Side-chain substitutions in a minibinder against a bacterial DNA repair protein

The target is a bacterial DNA repair protein, or possibly one domain of it. Its binding site combines a β-strand open to backbone pairing, a neighboring helix and loops bearing acidic residues.

Target sequence: MTQVLSYKNYSAIFHFDAEDHIFVGHLAGITDIVSFHGESRVELIQAFEDAVDGYIELSEKHGVKPQKPYSGR

The starting minibinder has 87 residues: SLRYMRIMAEEFLEAIAKGHLVLIFPRDEGEERLKAFAEVLVSKSEKAREMLATPEAVQRLKDRLRRAAEKGEEEFLRALEEIAAEI

Folding the sequences together gives this model.
């Protein structure tokens, strides 16, 4: 089952990996790959928000505009 | 985990070959080294894409990483660093 979170207009898709006993998440609706994980829902939410902020930072550091999810652009 | 890192590294190669950004938020020293690999791919993305210009080139690196992973985490992480140095 895929759960969705929202922060600064970004969403996440994540699932529980039973083999590794960890939640694995990715930013949704963009072609860049931004991966994070957490052992609990609370940790996963924190990781997601940090991932959004870090992705924006990374994009700006490399002179590219952060992709906007589900923009249809 | 080694399995997670291998899957992510392979996905990073595929994404960089298509000109996308890649980023991971590390939880341990192994994932810090994986993050460093991703940073090289992004910072040298033009050269990385040239190295990954064909599906066969991408597959060769993925196979190299899989073989390294079979030998253990340190060998896998060293393979990441070797590939980065080749870019």
């Amino acid at each position: 089952m895929t759960q969705v979170l929202s922060y600064k207009n970004y969403s996440a898709i994540f699932h529980f990996d039973a083999e590794d006993h960890i939640f694995v998440g990715h930013l949704a609706g963009i072609t860049d790959i931004v991966s994070f994980h957490g052992e609990s829902r609370v940790e996963l939410i924190q990781a997601f928000e940090d991932a959004v902020d870090g992705y924006i930072e990374l994009s700006e550091k490399h002179g590219v505009k952060p992709q906007k999810p589900y923009s249809g652009r | 985990s080694l399995r997670y890192m291998r899957i992510m590294a392979e996905e990073f190669l595929e994404a960089i070959a298509k000109g996308h950004l890649v980023l991971i938020f590390p939880r341990d020293e192994g994932e810090e080294r994986l993050k460093a690999f991703a940073e090289v791919l992004v910072s040298k993305s033009e050269k990385a894409r040239e190295m990954l210009a064909t599906p066969e080139a991408v597959q060769r690196l993925k196979d190299r990483l899989r073989r390294a992973a079979e030998k253990g985490e340190e060998e896998f992480l060293r393979a990441l660093e070797e590939i980065a140095a080749e870019i």

Structures and binding changes alike are computed, with nothing measured in the lab.

In the starting design, binder residues Leu21 to Phe25 run alongside target Asp32 to Ser35, pairing backbone to backbone and pointing alternate side chains at the target helix. The binder's first helix lies across the target sheet, and its second reaches target His37 and His62. Each step makes a substitution in the template, meaning the best design so far.

F25W appears inconsequential for predicted binding. On the binder strand, Phe25 forms a backbone hydrogen bond with target Ser35 and rests against target Asp50 and Ala51. Tryptophan keeps all this and also reaches target Ala47, but the added contact brings no clear benefit, so the template keeps phenylalanine.

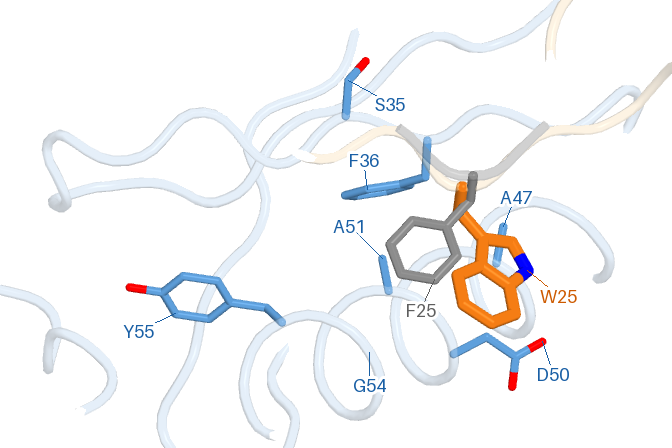
F25W, with the old side chain in gray, the new one in orange and target residues, including Ser35, Ala47, Asp50 and Ala51, in blue. Each close-up shows one of several predicted models, with close polar atoms joined by dashes; the text counts only contacts that most of the models share.

With V22P, predicted binding deteriorates versus the template. Binder Val22 lies against target Ile33, in the middle of the paired segment. The proline variant cannot be placed reliably on the target. Proline lacks an amide hydrogen and restricts the backbone, so it plausibly distorts the strand.

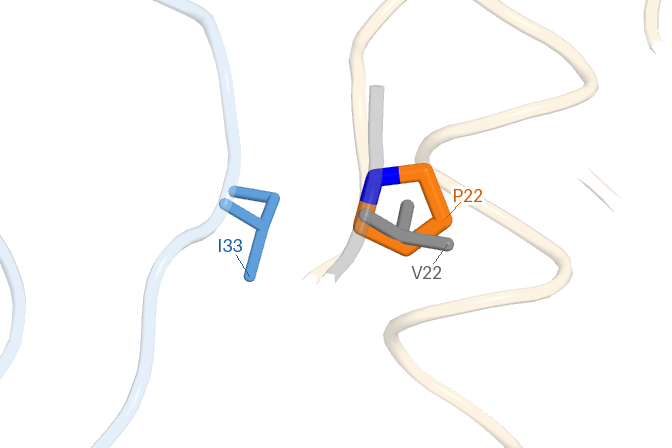
V22P beside target Ile33.

If L21D is tested, it should come out far behind the template. Binder Leu21, just before the strand, hydrogen-bonds through its backbone to target Asp32 and Ile33 and touches target Asp32 and Ser59. Aspartate leaves no dependable model of the complex. A short acidic side chain may be repelled by target Asp32 while also giving up leucine's packing.

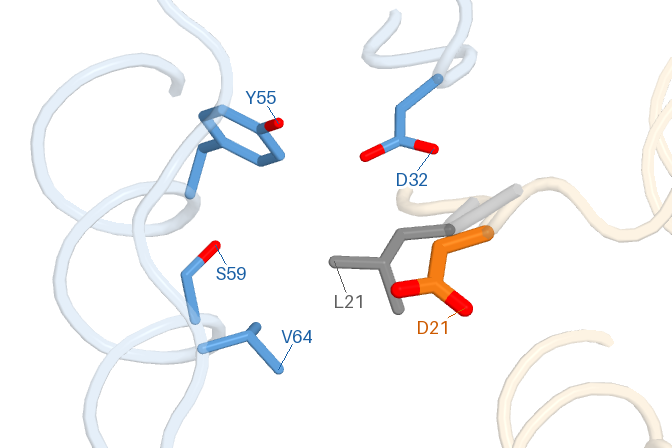
L21D with target Asp32, Tyr55, Ser59 and Val64.

After F25E, the binder is predicted to bind tighter. Glutamate preserves the backbone bond to target Ser35 and contact with target Asp50, while exchanging target Ala51 for Phe36. It also brings a negative charge close to that aspartate, which is normally unfavorable, so the contacts do not readily explain the gain. F25E enters the template.

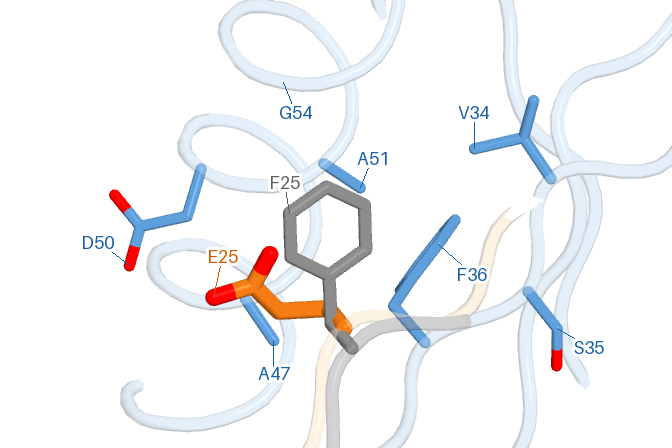
F25E among target Ser35, Phe36, Asp50 and Ala51.

S43Y has no clear effect on modelled binding. Ser43, on the binder's second helix, only grazes target His62, and tyrosine finds no lasting partner. The larger ring seems to have nothing to work with here, and serine stays.

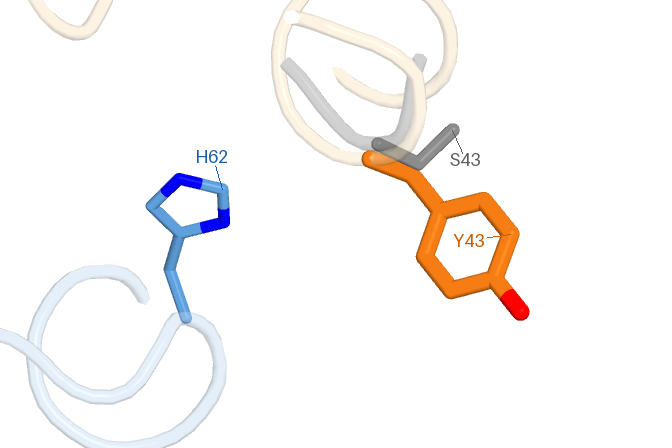
S43Y near target His62.

R3H appears to matter little for computed binding. Arg3, on the binder's first helix, forms salt bridges with target Asp17, Glu19 and Asp20, whereas histidine merely brushes that glutamate. Exposed salt bridges compete with water, which may be why losing them costs so little. The template retains arginine.

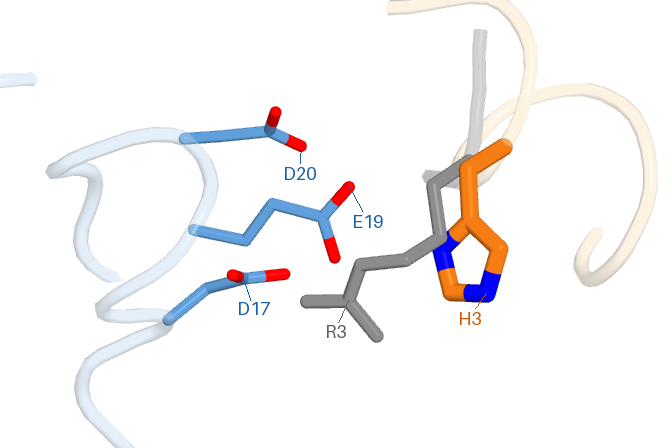
R3H with target Asp17, Glu19 and Asp20.

With M8I, predicted binding improves over the template. Both side chains sit on the binder's first helix and touch target Ser35, but a new hydrogen bond appears between binder Glu11 and target His26. The shorter, branched isoleucine may let the helix settle better on the sheet. M8I is carried forward with F25E.

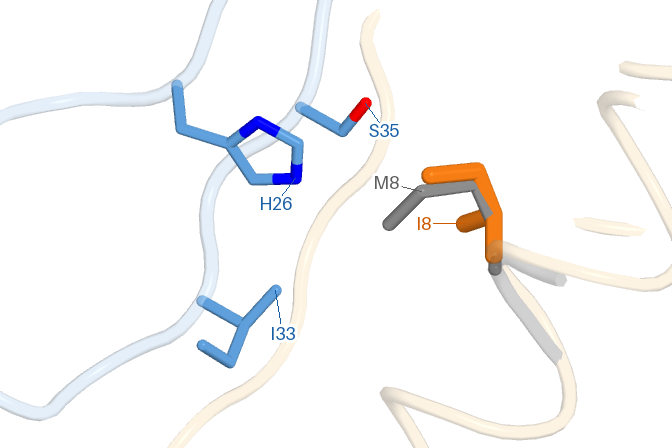
M8I with target His26, Ile33 and Ser35.

If E31W is tested, it should fall behind the template. Glu31, on the binder's second helix, touches and hydrogen-bonds to target His37; tryptophan keeps the contact but loses the bond. Farther away, binder Tyr4 gains hydrogen bonds to target His15 and Asp17 but leaves target Ile22, binder Ser1 loses its bond to target Asp20, and binder Arg3 stops packing against target Glu19. The bulky ring may shift how the binder sits, and it is not kept.

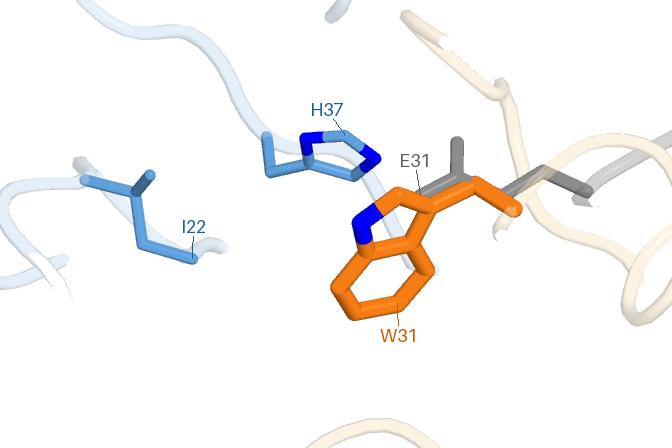
E31W beside target Ile22 and His37.

After V42Y, the binder is expected to bind more loosely. Valine and tyrosine both meet target His62 from the binder's second helix, but binder Leu21 switches from target Ser59 to Tyr55. The larger side chain may crowd this end of the interface, and valine remains.

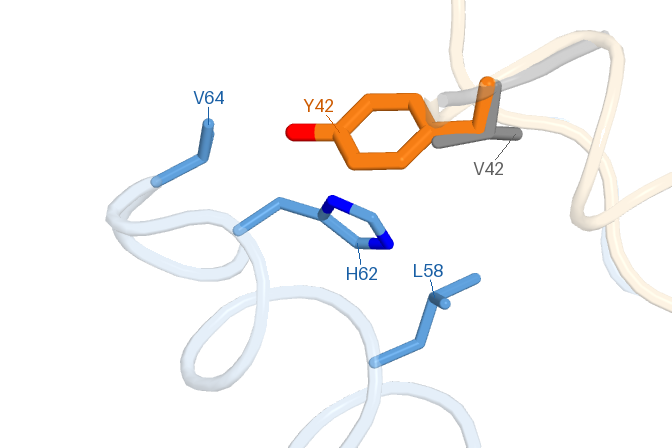
V42Y with target Leu58, His62 and Val64.

R27Q leaves predicted binding essentially unchanged. In the template, Arg27 in the loop after the binder strand contacts target His37 and Gly38 and forms a salt bridge with target Glu43. Glutamine keeps only the histidine contact and adds a hydrogen bond to that residue's backbone, perhaps an even trade. Arginine stays.

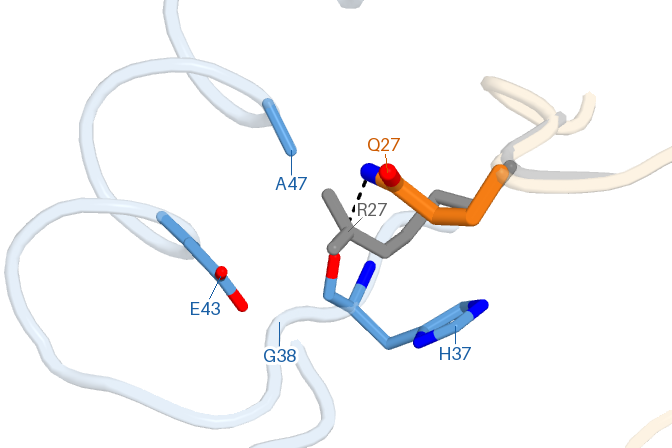
R27Q with target His37, Gly38 and Glu43.

L23Y appears beneficial to predicted binding. Leu23, on the binder strand, pairs through its backbone with target Ile33 and Ser35, and its side chain meets target Val34, Gly54, Tyr55 and Leu58. Tyrosine keeps the pairing and most of the packing, exchanging target Tyr55 for Ala51. Glycine leaves a shallow hollow on a helix, which a flat ring may cover better. L23Y joins M8I/F25E in the template.

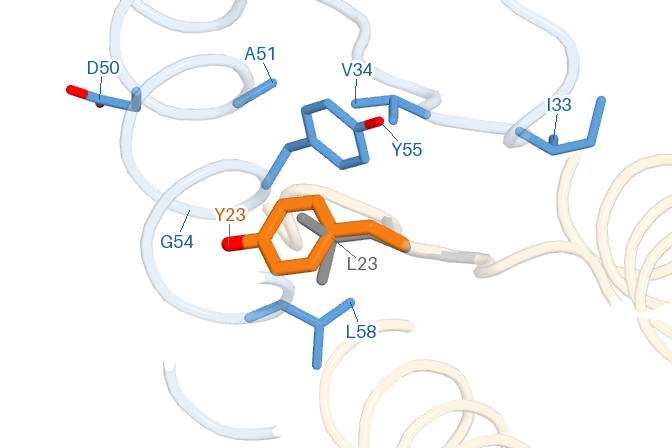
L23Y among target Val34, Ala51, Gly54, Tyr55 and Leu58.

With Y23V, modelled binding falls below that of the template. Valine maintains the backbone pairing and touches target Val34 and Tyr55, but loses target Ala51, Gly54 and Leu58. A new contact between binder Glu25 and target Ala47 does not compensate. Although valine suits strands, it seems too short to cover the target helix.

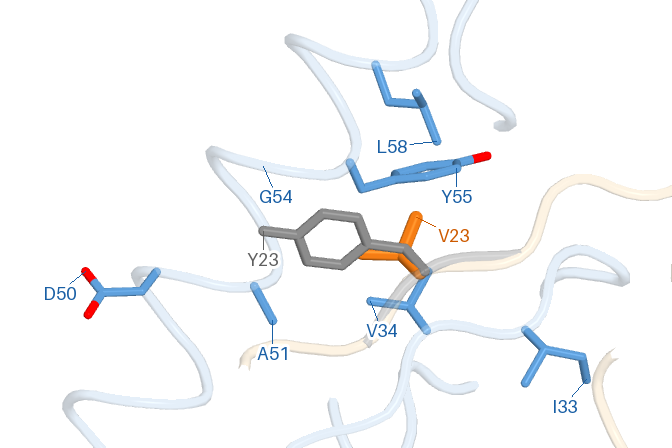
Y23V among target Val34, Ala51, Gly54, Tyr55 and Leu58.

If S43G is tested, it should come out level with the template. Glycine, like serine, makes only glancing contact with target His62. Since both enlarging and removing this side chain make little difference, binder position 43 looks peripheral. Serine is retained.

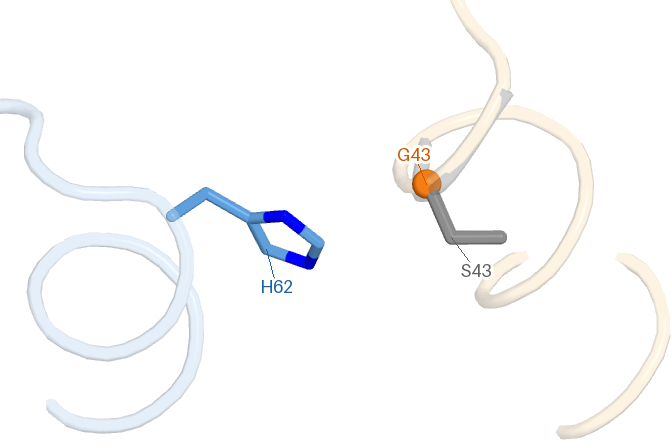
S43G near target His62.

After R27T, the binder is predicted to bind much as before. Threonine gives up arginine's contacts with target Gly38 and Glu43, including the salt bridge, but touches and hydrogen-bonds to target His37. As with glutamine, a polar contact to this histidine seems an adequate replacement. The template is unchanged.

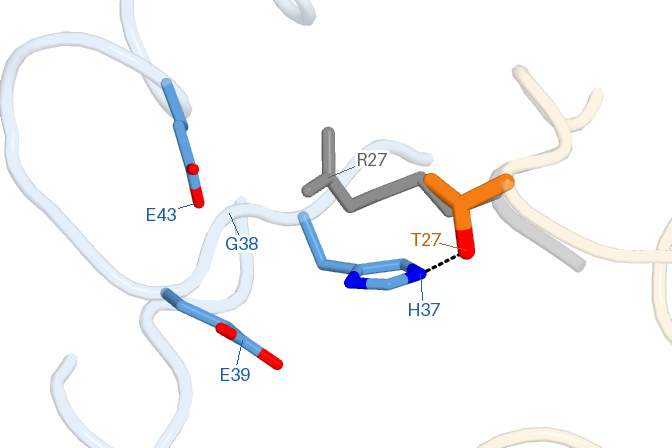
R27T with target His37, Gly38 and Glu43.

Y23Q weakens computed binding. Glutamine keeps the strand pairing, still reaches target Gly54 and Leu58, and adds a hydrogen bond to the backbone of target Tyr55. However, it loses target Val34 and Ala51. The new bond apparently cannot replace the ring's broad packing, so tyrosine stays.

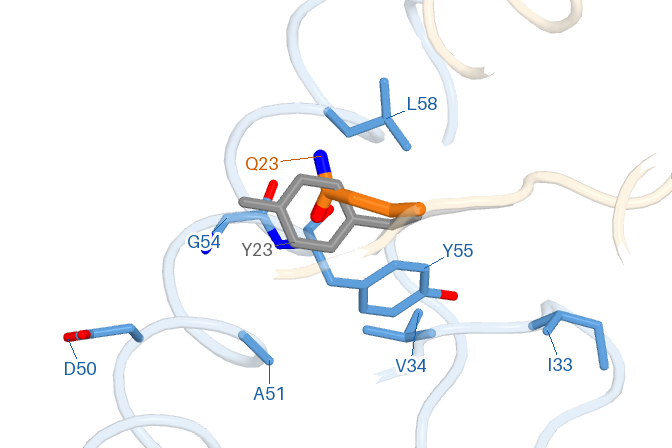
Y23Q among target Val34, Ala51, Gly54, Tyr55 and Leu58.

L21E appears detrimental to predicted binding. The backbone bonds to target Asp32 and Ile33 survive, while the side chain moves from target Ser59 to Val64. Binder Tyr23 and Glu39 gain contacts with target Tyr55 and Leu58, respectively, without rescuing the variant. Negative charge beside target Asp32 is again a plausible cause, and glutamate's longer reach may explain why it costs less than aspartate.

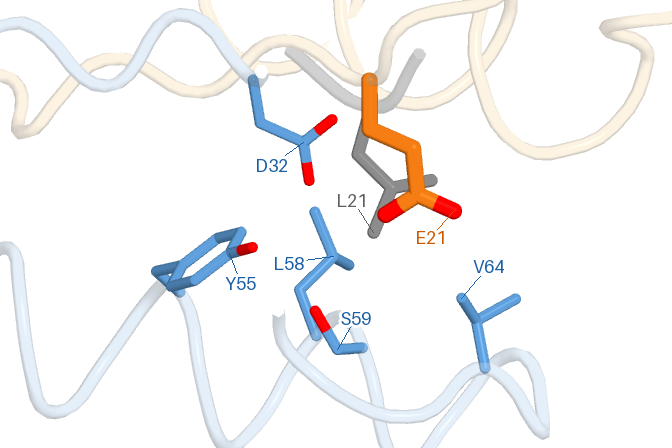
L21E with target Asp32, Tyr55, Leu58, Ser59 and Val64.

With H20Q, modelled binding holds steady versus the template. Binder His20, in the loop before the strand, leans on target Thr31, and glutamine does the same. This contact does not seem to require a ring, and the template keeps histidine.

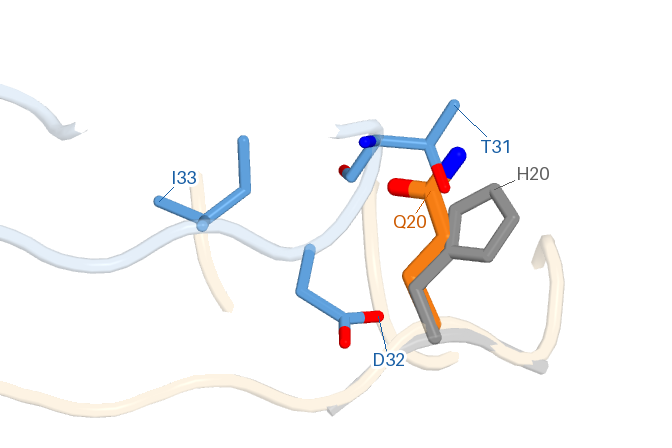
H20Q beside target Thr31, Asp32 and Ile33.

If E75A is tested, it should roughly match the template. Position 75 lies on the binder's fifth helix, where neither glutamate nor alanine makes persistent contact with the target. A neutral result fits that location, and the substitution is not adopted.

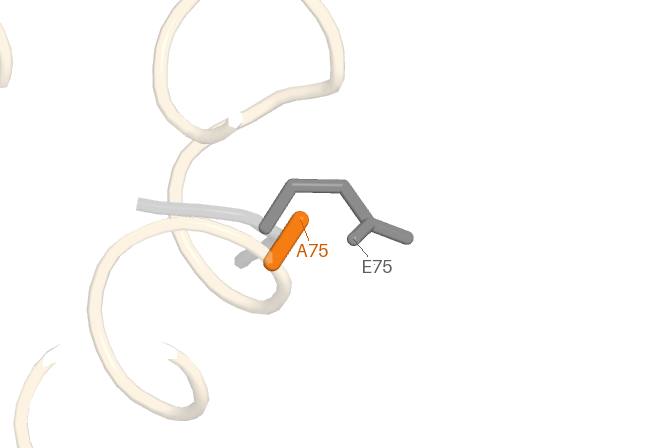
E75A, with no target residue close enough to be drawn.

After L21M, the binder is expected to bind about as well as before. Methionine preserves leucine's backbone bonds and its contacts with target Asp32 and Ser59, and adds target Leu58. Set against the acidic variants, this suggests that the position prefers an uncharged, hydrophobic side chain. Leucine remains.

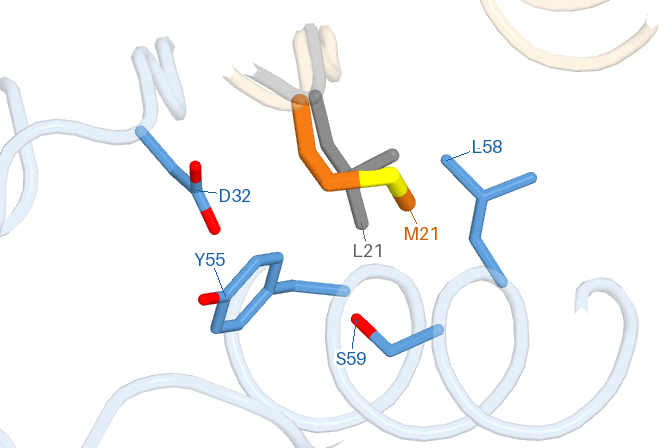
L21M with target Asp32, Leu58 and Ser59.

The best design in the series is M8I/L23Y/F25E, which ranks far above the start in predicted binding and has a confidently modelled interface.

Final sequence: SLRYMRIIAEEFLEAIAKGHLVYIEPRDEGEERLKAFAEVLVSKSEKAREMLATPEAVQRLKDRLRRAAEKGEEEFLRALEEIAAEI

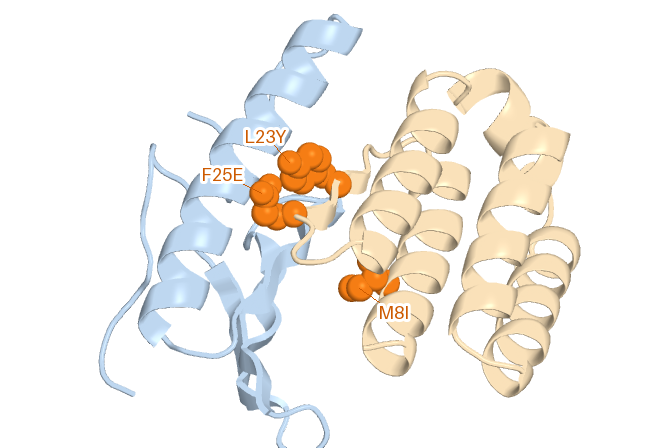
The final complex, with the target in pale blue, the binder in pale orange and the M8I/L23Y/F25E side chains as orange spheres.

Against this target, the predictions favor a binder whose backbone at positions 21, 23 and 25 pairs with target Ile33 and Ser35. Binder position 21 does best with leucine or methionine, and position 23 with a tyrosine lying over target Gly54, ahead of leucine, valine or glutamine. At binder position 25, glutamate is preferred to an aromatic ring, for reasons the contacts leave unclear. Isoleucine is favored over methionine at binder position 8, perhaps indirectly: it is not among the final design's main contacts, but the bond from binder Glu11 to target His26 persists.

Around this core, the predictions favor keeping binder Glu31 hydrogen-bonded to target His37 and the compact binder Val42 against target His62. Binder positions 3, 20, 27, 43 and 75 tolerate the substitutions tried without gaining from them. The changes predicted to be worth avoiding in the binder are an acid at position 21, proline at 22, valine or glutamine at 23, and a bulky aromatic ring at 31 or 42.